Biochemist: The target is lipoprotein LpqH from Mycobacterium colombiense: MKVYCTTMPATNGFGGVGLLDNISIGNTGGIQLTQDNPPQVQQFSFAKQPYSLQYKRGTRSDTNAVATKSGNSYKVTGTAAGFNRQTEVIKPFEVDVTCP

The starting minibinder is: EVYEFEYPLDPSKTDPSDYEDIELDGIIYRIIIYLSEFTGERAVVVRVFDEDGDEILFSDLVDDDDTQVVVNGYLYQFKIKDGKLLGRRERLN

Structural biologist: All structures and effects on binding here are computed predictions, plausible perhaps, but not measured.

Biochemist: Binder Asp65, in a loop, forms a salt bridge with target Lys56. Does D65E leave binding unchanged?

Structural biologist: Yes, predicted binding is about the same, so the starting design remains the running best. Glu65 only grazes target Lys56 and Thr59, which suggests the salt bridge is dispensable.

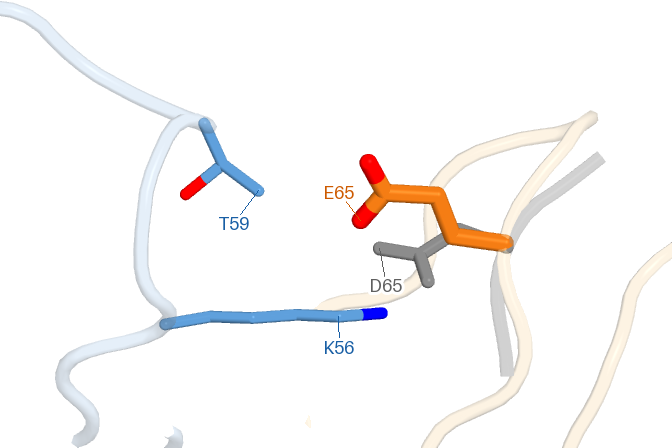
D65E beside target Lys56 and Thr59, with the old side chain gray, the new one orange and target residues blue. Only one of the repeated predictions is pictured each time, with dashes for its possible hydrogen bonds; only those that persist from model to model count as bonds in the text.

Biochemist: In the binder's loops, Glu37 makes a backbone hydrogen bond to target Glu88, Phe38 lies against target Glu88, Val89 and Ile90, and Asn93 brushes target Tyr4. Should E37I/F38M/N93D go into affinity maturation?

Structural biologist: It is optional; modelled binding seems unaffected, and it is not kept. The new residues retain those contacts. Ile37 removes a negative charge near target Glu88, while binder Pro16 leaves target Phe83, so small effects may cancel.

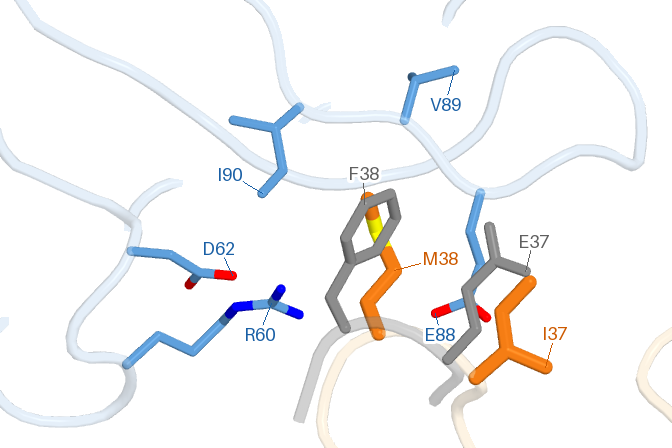
E37I/F38M with target Glu88, Val89 and Ile90.

Biochemist: Binder Glu37 sits close to the like charge of target Glu88. Is it true, as my colleague thinks, that E37H binds more poorly than the running best?

Structural biologist: No, predicted binding is comparable, and Glu37 stays. His37 keeps the backbone hydrogen bond, which needs no particular side chain. The charge repulsion apparently costs little.

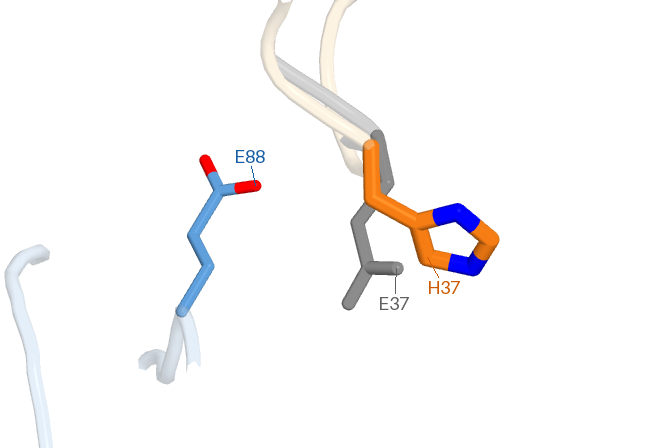
E37H beside target Glu88.

Biochemist: On the binder's strands, Arg47 hydrogen-bonds to target Ser52 and the Arg85 backbone, and Val70 touches target Tyr4 and Asn22. Binder Phe58 bonds through its backbone to target Ser45 and nestles against Ser52, Leu53, Gln54, Gly82 and Phe83. Is R47Y/F58W/V70A predicted to improve on the running best?

Structural biologist: No, it is a predicted step backward and is dropped. The binder cannot be placed reliably, so new contacts are unknown. Tryptophan may crowd the phenylalanine's site, or alanine may leave a gap, but no single substitution can be blamed.

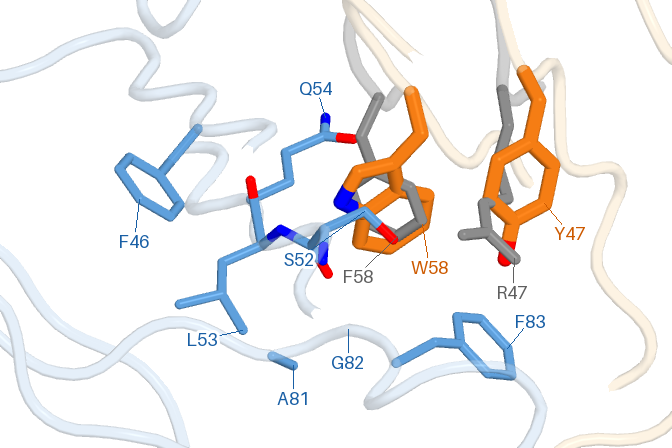
R47Y/F58W with target Ser52, Leu53, Gln54, Gly82 and Phe83.

Biochemist: Binder Val69, on a strand, scarcely reaches target Gly30, Gln43 and Ser45. Should V69L be considered a gain-of-binding variant?

Structural biologist: Yes, it gains predicted binding and becomes the running best. Leu69 settles against target Gly30 and Gln43. Its extra carbon probably lets it fill space that valine leaves open.

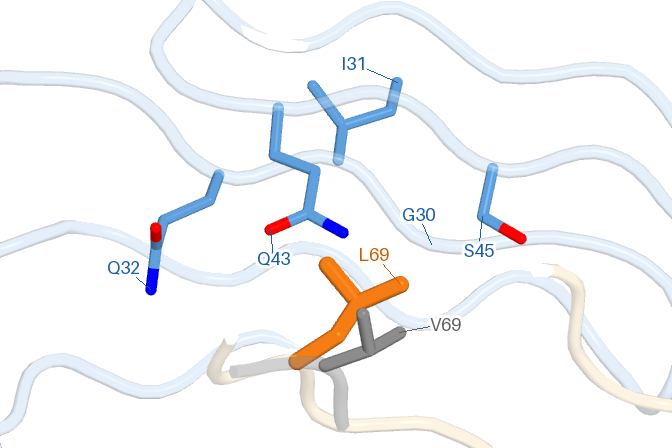
V69L among target Gly30, Ile31, Gln32, Gln43 and Ser45.

Biochemist: Binder Asp66, on the same strand, makes a backbone hydrogen bond to target Lys56. Can I order D66N without worrying about losing binding?

Structural biologist: Yes, binding is expected to hold steady, though the running best stays as it is. Asn66 keeps that bond, and the charge seems unimportant in this setting.

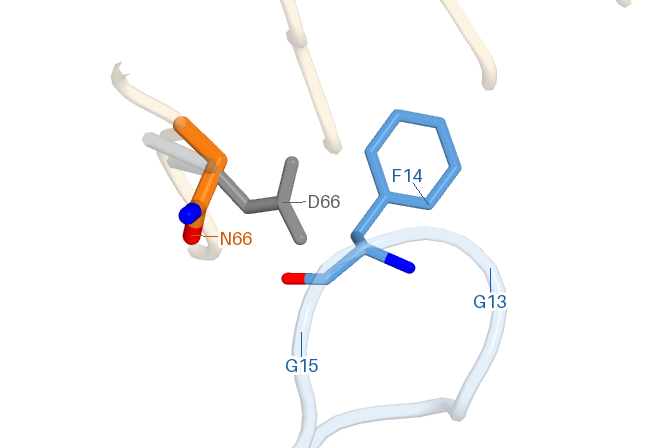
D66N near target Gly13, Phe14 and Gly15.

Biochemist: Further along, binder Gln68 touches target Ala10, hydrogen-bonds to the target's Thr11 backbone and uses its own backbone to bond to target Gln32. Does Q68M leave binding unchanged?

Structural biologist: Yes, essentially unchanged in the prediction, so Gln68 stays. Methionine keeps the Ala10 and Gln32 contacts but loses the Thr11 bond. That bond may add little because water competes for such polar groups.

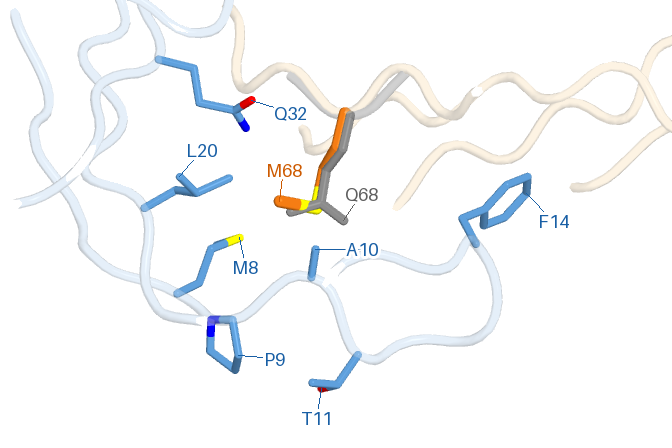
Q68M with target Ala10, Thr11 and Gln32.

Biochemist: Binder Leu57, a strand residue, only skims target Ser45 and Ala47. Should L57Y go into affinity maturation?

Structural biologist: Optional; computed binding seems unaffected, and it is left out. Tyrosine also just skims those residues, so its larger ring apparently finds nothing to fill. Gains and losses of contact elsewhere may balance.

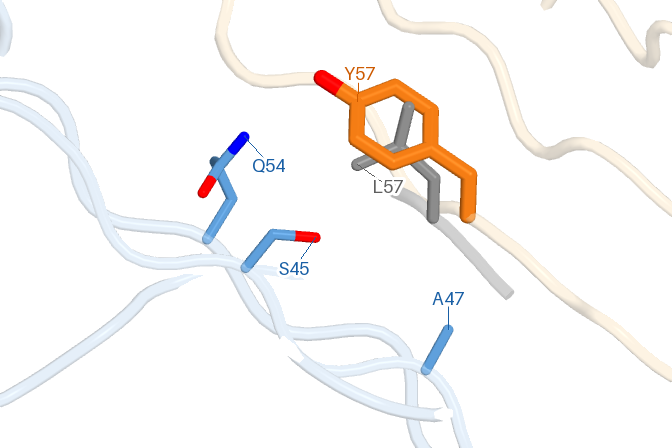
L57Y near target Ser45, Ala47 and Gln54.

Biochemist: Binder Arg47 bonds to target Ser52 and the Arg85 backbone. My colleague expects R47Q to bind more poorly than the running best. What is your opinion?

Structural biologist: Predicted binding is comparable, and Arg47 stays. The shorter, neutral glutamine still bonds to Ser52 but not Arg85, suggesting that neither arginine's reach nor its charge is essential.

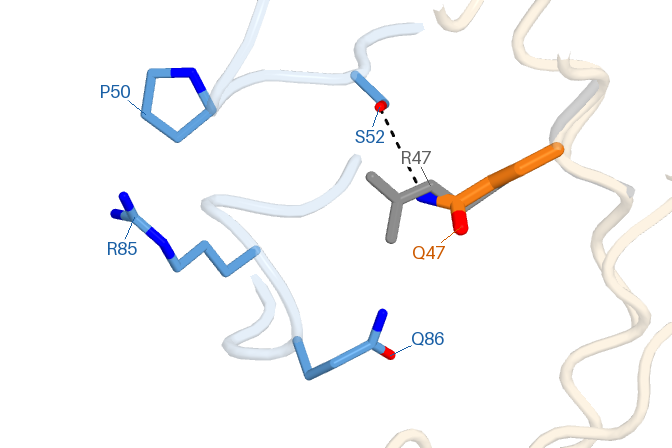
R47Q with target Ser52 and Arg85.

Biochemist: Binder Phe38 rests on target Glu88, Val89 and Ile90. Would F38Y be an improvement on the running best?

Structural biologist: No, it is modelled as roughly equal and is not adopted. Tyrosine covers the same residues, as methionine does, so this patch seems to accept various bulky, largely nonpolar side chains.

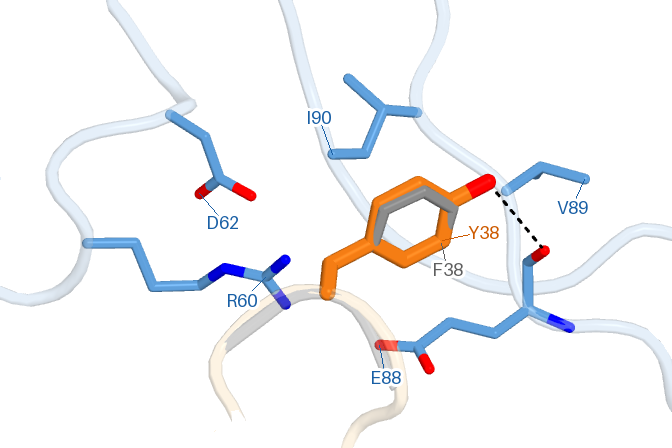
F38Y with target Glu88, Val89 and Ile90.

Biochemist: Binder Val71, on a strand, lightly touches target Ser24, Gly26 and Gly29. Should V71T count as a gain-of-binding variant?

Structural biologist: No, the predicted effect is neutral, and Val71 stays. Threonine adds a hydrogen bond to the target's Gly29 backbone, which may only repay the cost of stripping water from its hydroxyl.

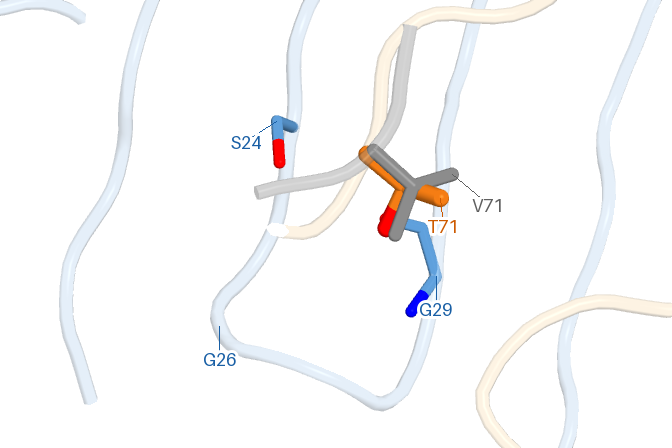
V71T beside target Ser24, Gly26 and Gly29.

Biochemist: Binder Leu69 sits against target Gly30 and Gln43. Can I order L69G without risking binding?

Structural biologist: No, predicted binding drops, so Leu69 stays. Glycine gives up that packing and merely grazes target Gln32; its flexibility may also loosen the strand. With valine also behind leucine, the site appears to reward a side chain long enough to reach the target.

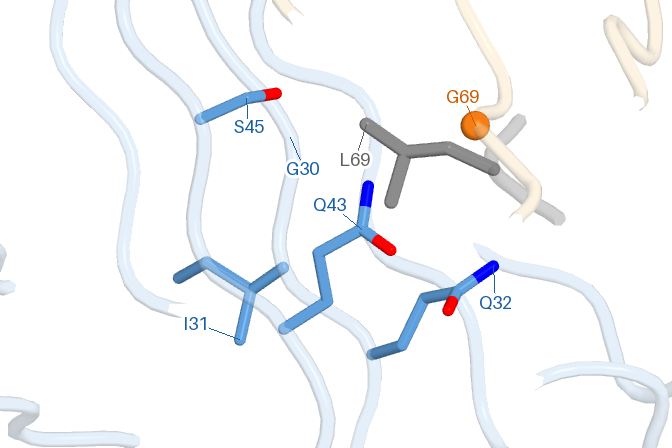
L69G among target Gly30, Gln32 and Gln43.

Biochemist: Back to binder Arg47 and its bonds to target Ser52 and Arg85. Does R47L leave binding unchanged?

Structural biologist: Yes, computed binding is about level, and the running best stands. Leucine makes neither bond and hardly reaches Ser52, strengthening the inference that these bonds contribute little.

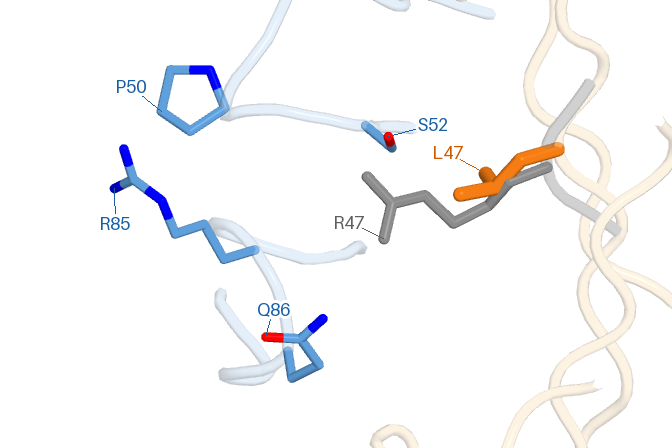
R47L with target Ser52, Arg85 and Gln86.

Biochemist: Binder Val71 has only glancing contact with target Ser24, Gly26 and Gly29. Should V71Q go into affinity maturation?

Structural biologist: Optional; predicted binding seems unaffected, and it is not carried forward. Glutamine bonds to the target's Gly26 backbone, while binder Asp65 loses its salt bridge. As with threonine, an added hydrogen bond here brings no evident benefit.

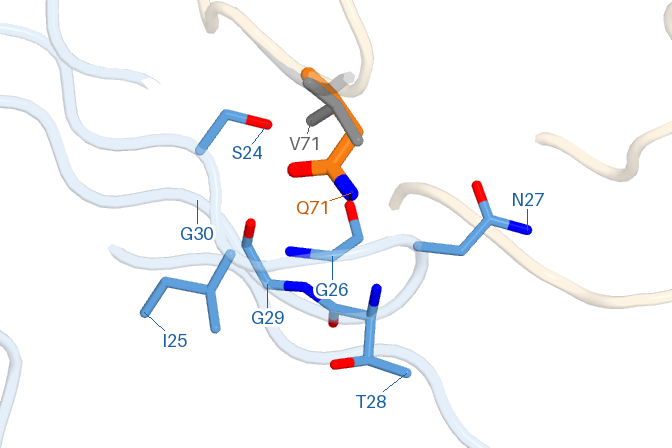
V71Q beside target Ser24, Gly26 and Gly29.

Biochemist: Binder Glu37 bonds through its backbone to target Glu88. Is my colleague correct that E37D binds more poorly than the running best?

Structural biologist: No, modelled binding is comparable, so Glu37 remains. Aspartate keeps the bond, as isoleucine and histidine do. The backbone seems to be what matters here.

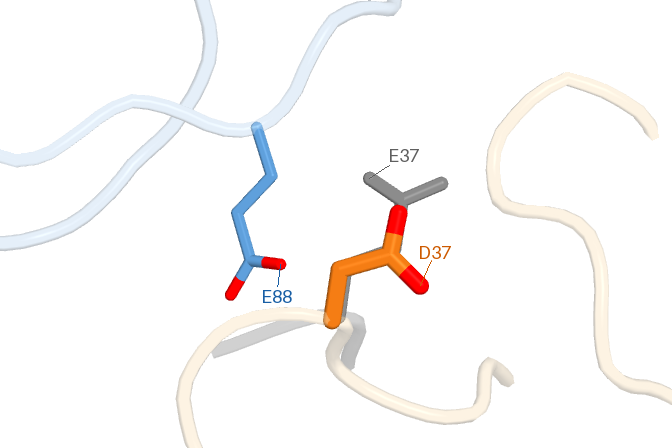
E37D beside target Glu88.

Biochemist: In the binder's loops, Glu55 touches target Ala47 and hydrogen-bonds to target Ser52, while Asp65 pairs with target Lys56. Binder Tyr76, on a strand, has no consistent target contact. Is E55M/D65E/Y76F predicted to improve on the running best?

Structural biologist: Yes, it is a predicted improvement and becomes the running best. Met55 lies against target Ala47 and Ser52, Glu65 keeps the salt bridge and reaches target Thr59, and Phe76 still makes no lasting contact. Methionine may be easier to bury beside alanine than a carboxylate is. Still, the credit cannot be assigned: only D65E has been tried alone, and it is neutral in the starting design.

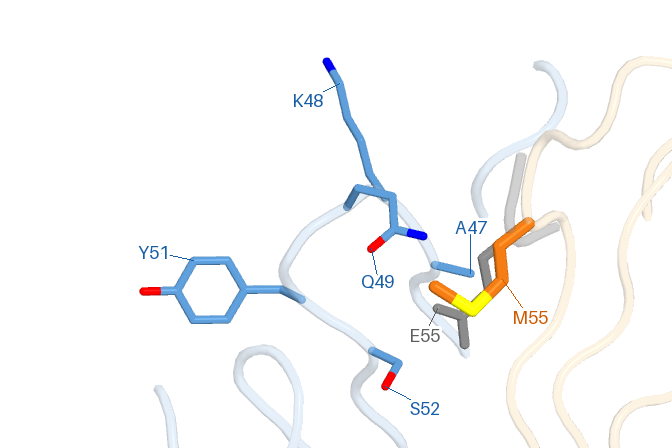
E55M with target Ala47, Gln49 and Ser52.

Biochemist: Binder Gly83 lies in a loop without any persistent target contact. Should G83D be considered a gain-of-binding variant?

Structural biologist: No, it loses a great deal of predicted binding, and Gly83 stays. Aspartate does not engage the target either, but contacts shift elsewhere: binder Glu65 leaves target Thr59, and binder Gln68 loses its bond to target Thr11. These hardly explain so large a drop. Perhaps the loop needs a backbone shape that glycine adopts most easily.

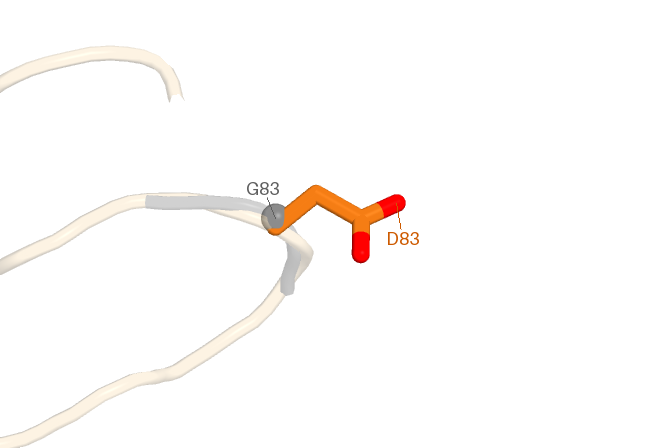
G83D, with no target residue near enough to be drawn.

Biochemist: Binder Asp66 now touches target Asn12 and retains its backbone bond to target Lys56. Can I order D66N on this running best without worrying about losing binding?

Structural biologist: Yes, binding is expected to improve, and this becomes the running best. Asn66 keeps the backbone bond and rests on target Phe14. A neutral amide may suit that aromatic ring better than a charge does. Since the same substitution is neutral before E55M/D65E/Y76F, its benefit seems to depend on the surrounding sequence.

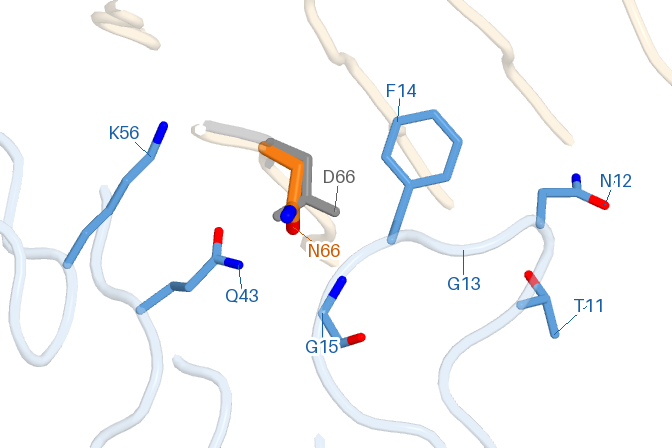
D66N with target Asn12, Phe14 and Lys56.

Biochemist: Which design is best overall?

Structural biologist: The one carrying E55M/D65E/D66N/V69L/Y76F, which is predicted to be far better than the start and has a confidently modelled interface: EVYEFEYPLDPSKTDPSDYEDIELDGIIYRIIIYLSEFTGERAVVVRVFDEDGDMILFSDLVDDENTQLVVNGYLFQFKIKDGKLLGRRERLN

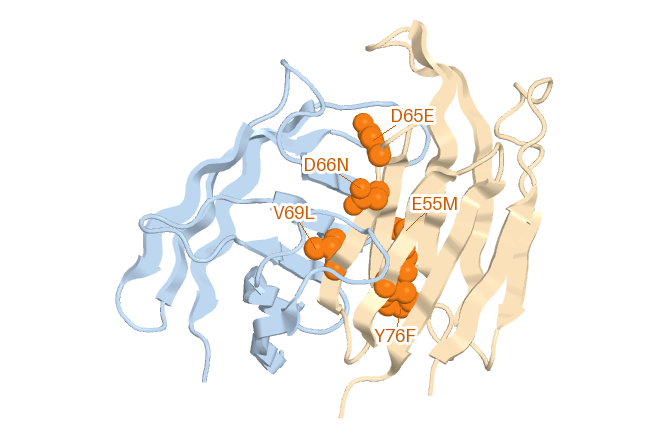
The whole final complex, target pale blue and binder pale orange, with side chains that differ from the start as orange spheres.

Biochemist: What does this target want from a binder?

Structural biologist: The predictions favor backbone hydrogen bonds supported by nonpolar packing. Binder Phe58, Asp60, Asn66, Gln68 and Asn72 supply backbone bonds to target residues including Ser45, Gln54, Lys56, Gln32 and Ser24, respectively. The clearest side-chain preference is for leucine at binder position 69, which ends up against target Ile31, Gln32, Gln43 and Ser45. In the final setting, position 66 favors a neutral amide beside target Phe14. Binder Met55, Glu65 and Phe76 are supported only as a group.

Binder Tyr34 and Phe58 put aromatic rings against target Phe83, Val70 covers target Tyr4, Thr6, Met8 and Asn22, and position 38 accepts several bulky side chains over target Val89 and Ile90. Binder positions 37, 47, 57 and 71 tolerate the replacements tried singly, without predicted gain. The predictions argue against glycine at binder position 69, the combination R47Y/F58W/V70A, and aspartate in place of binder Gly83, even though it lies away from the interface.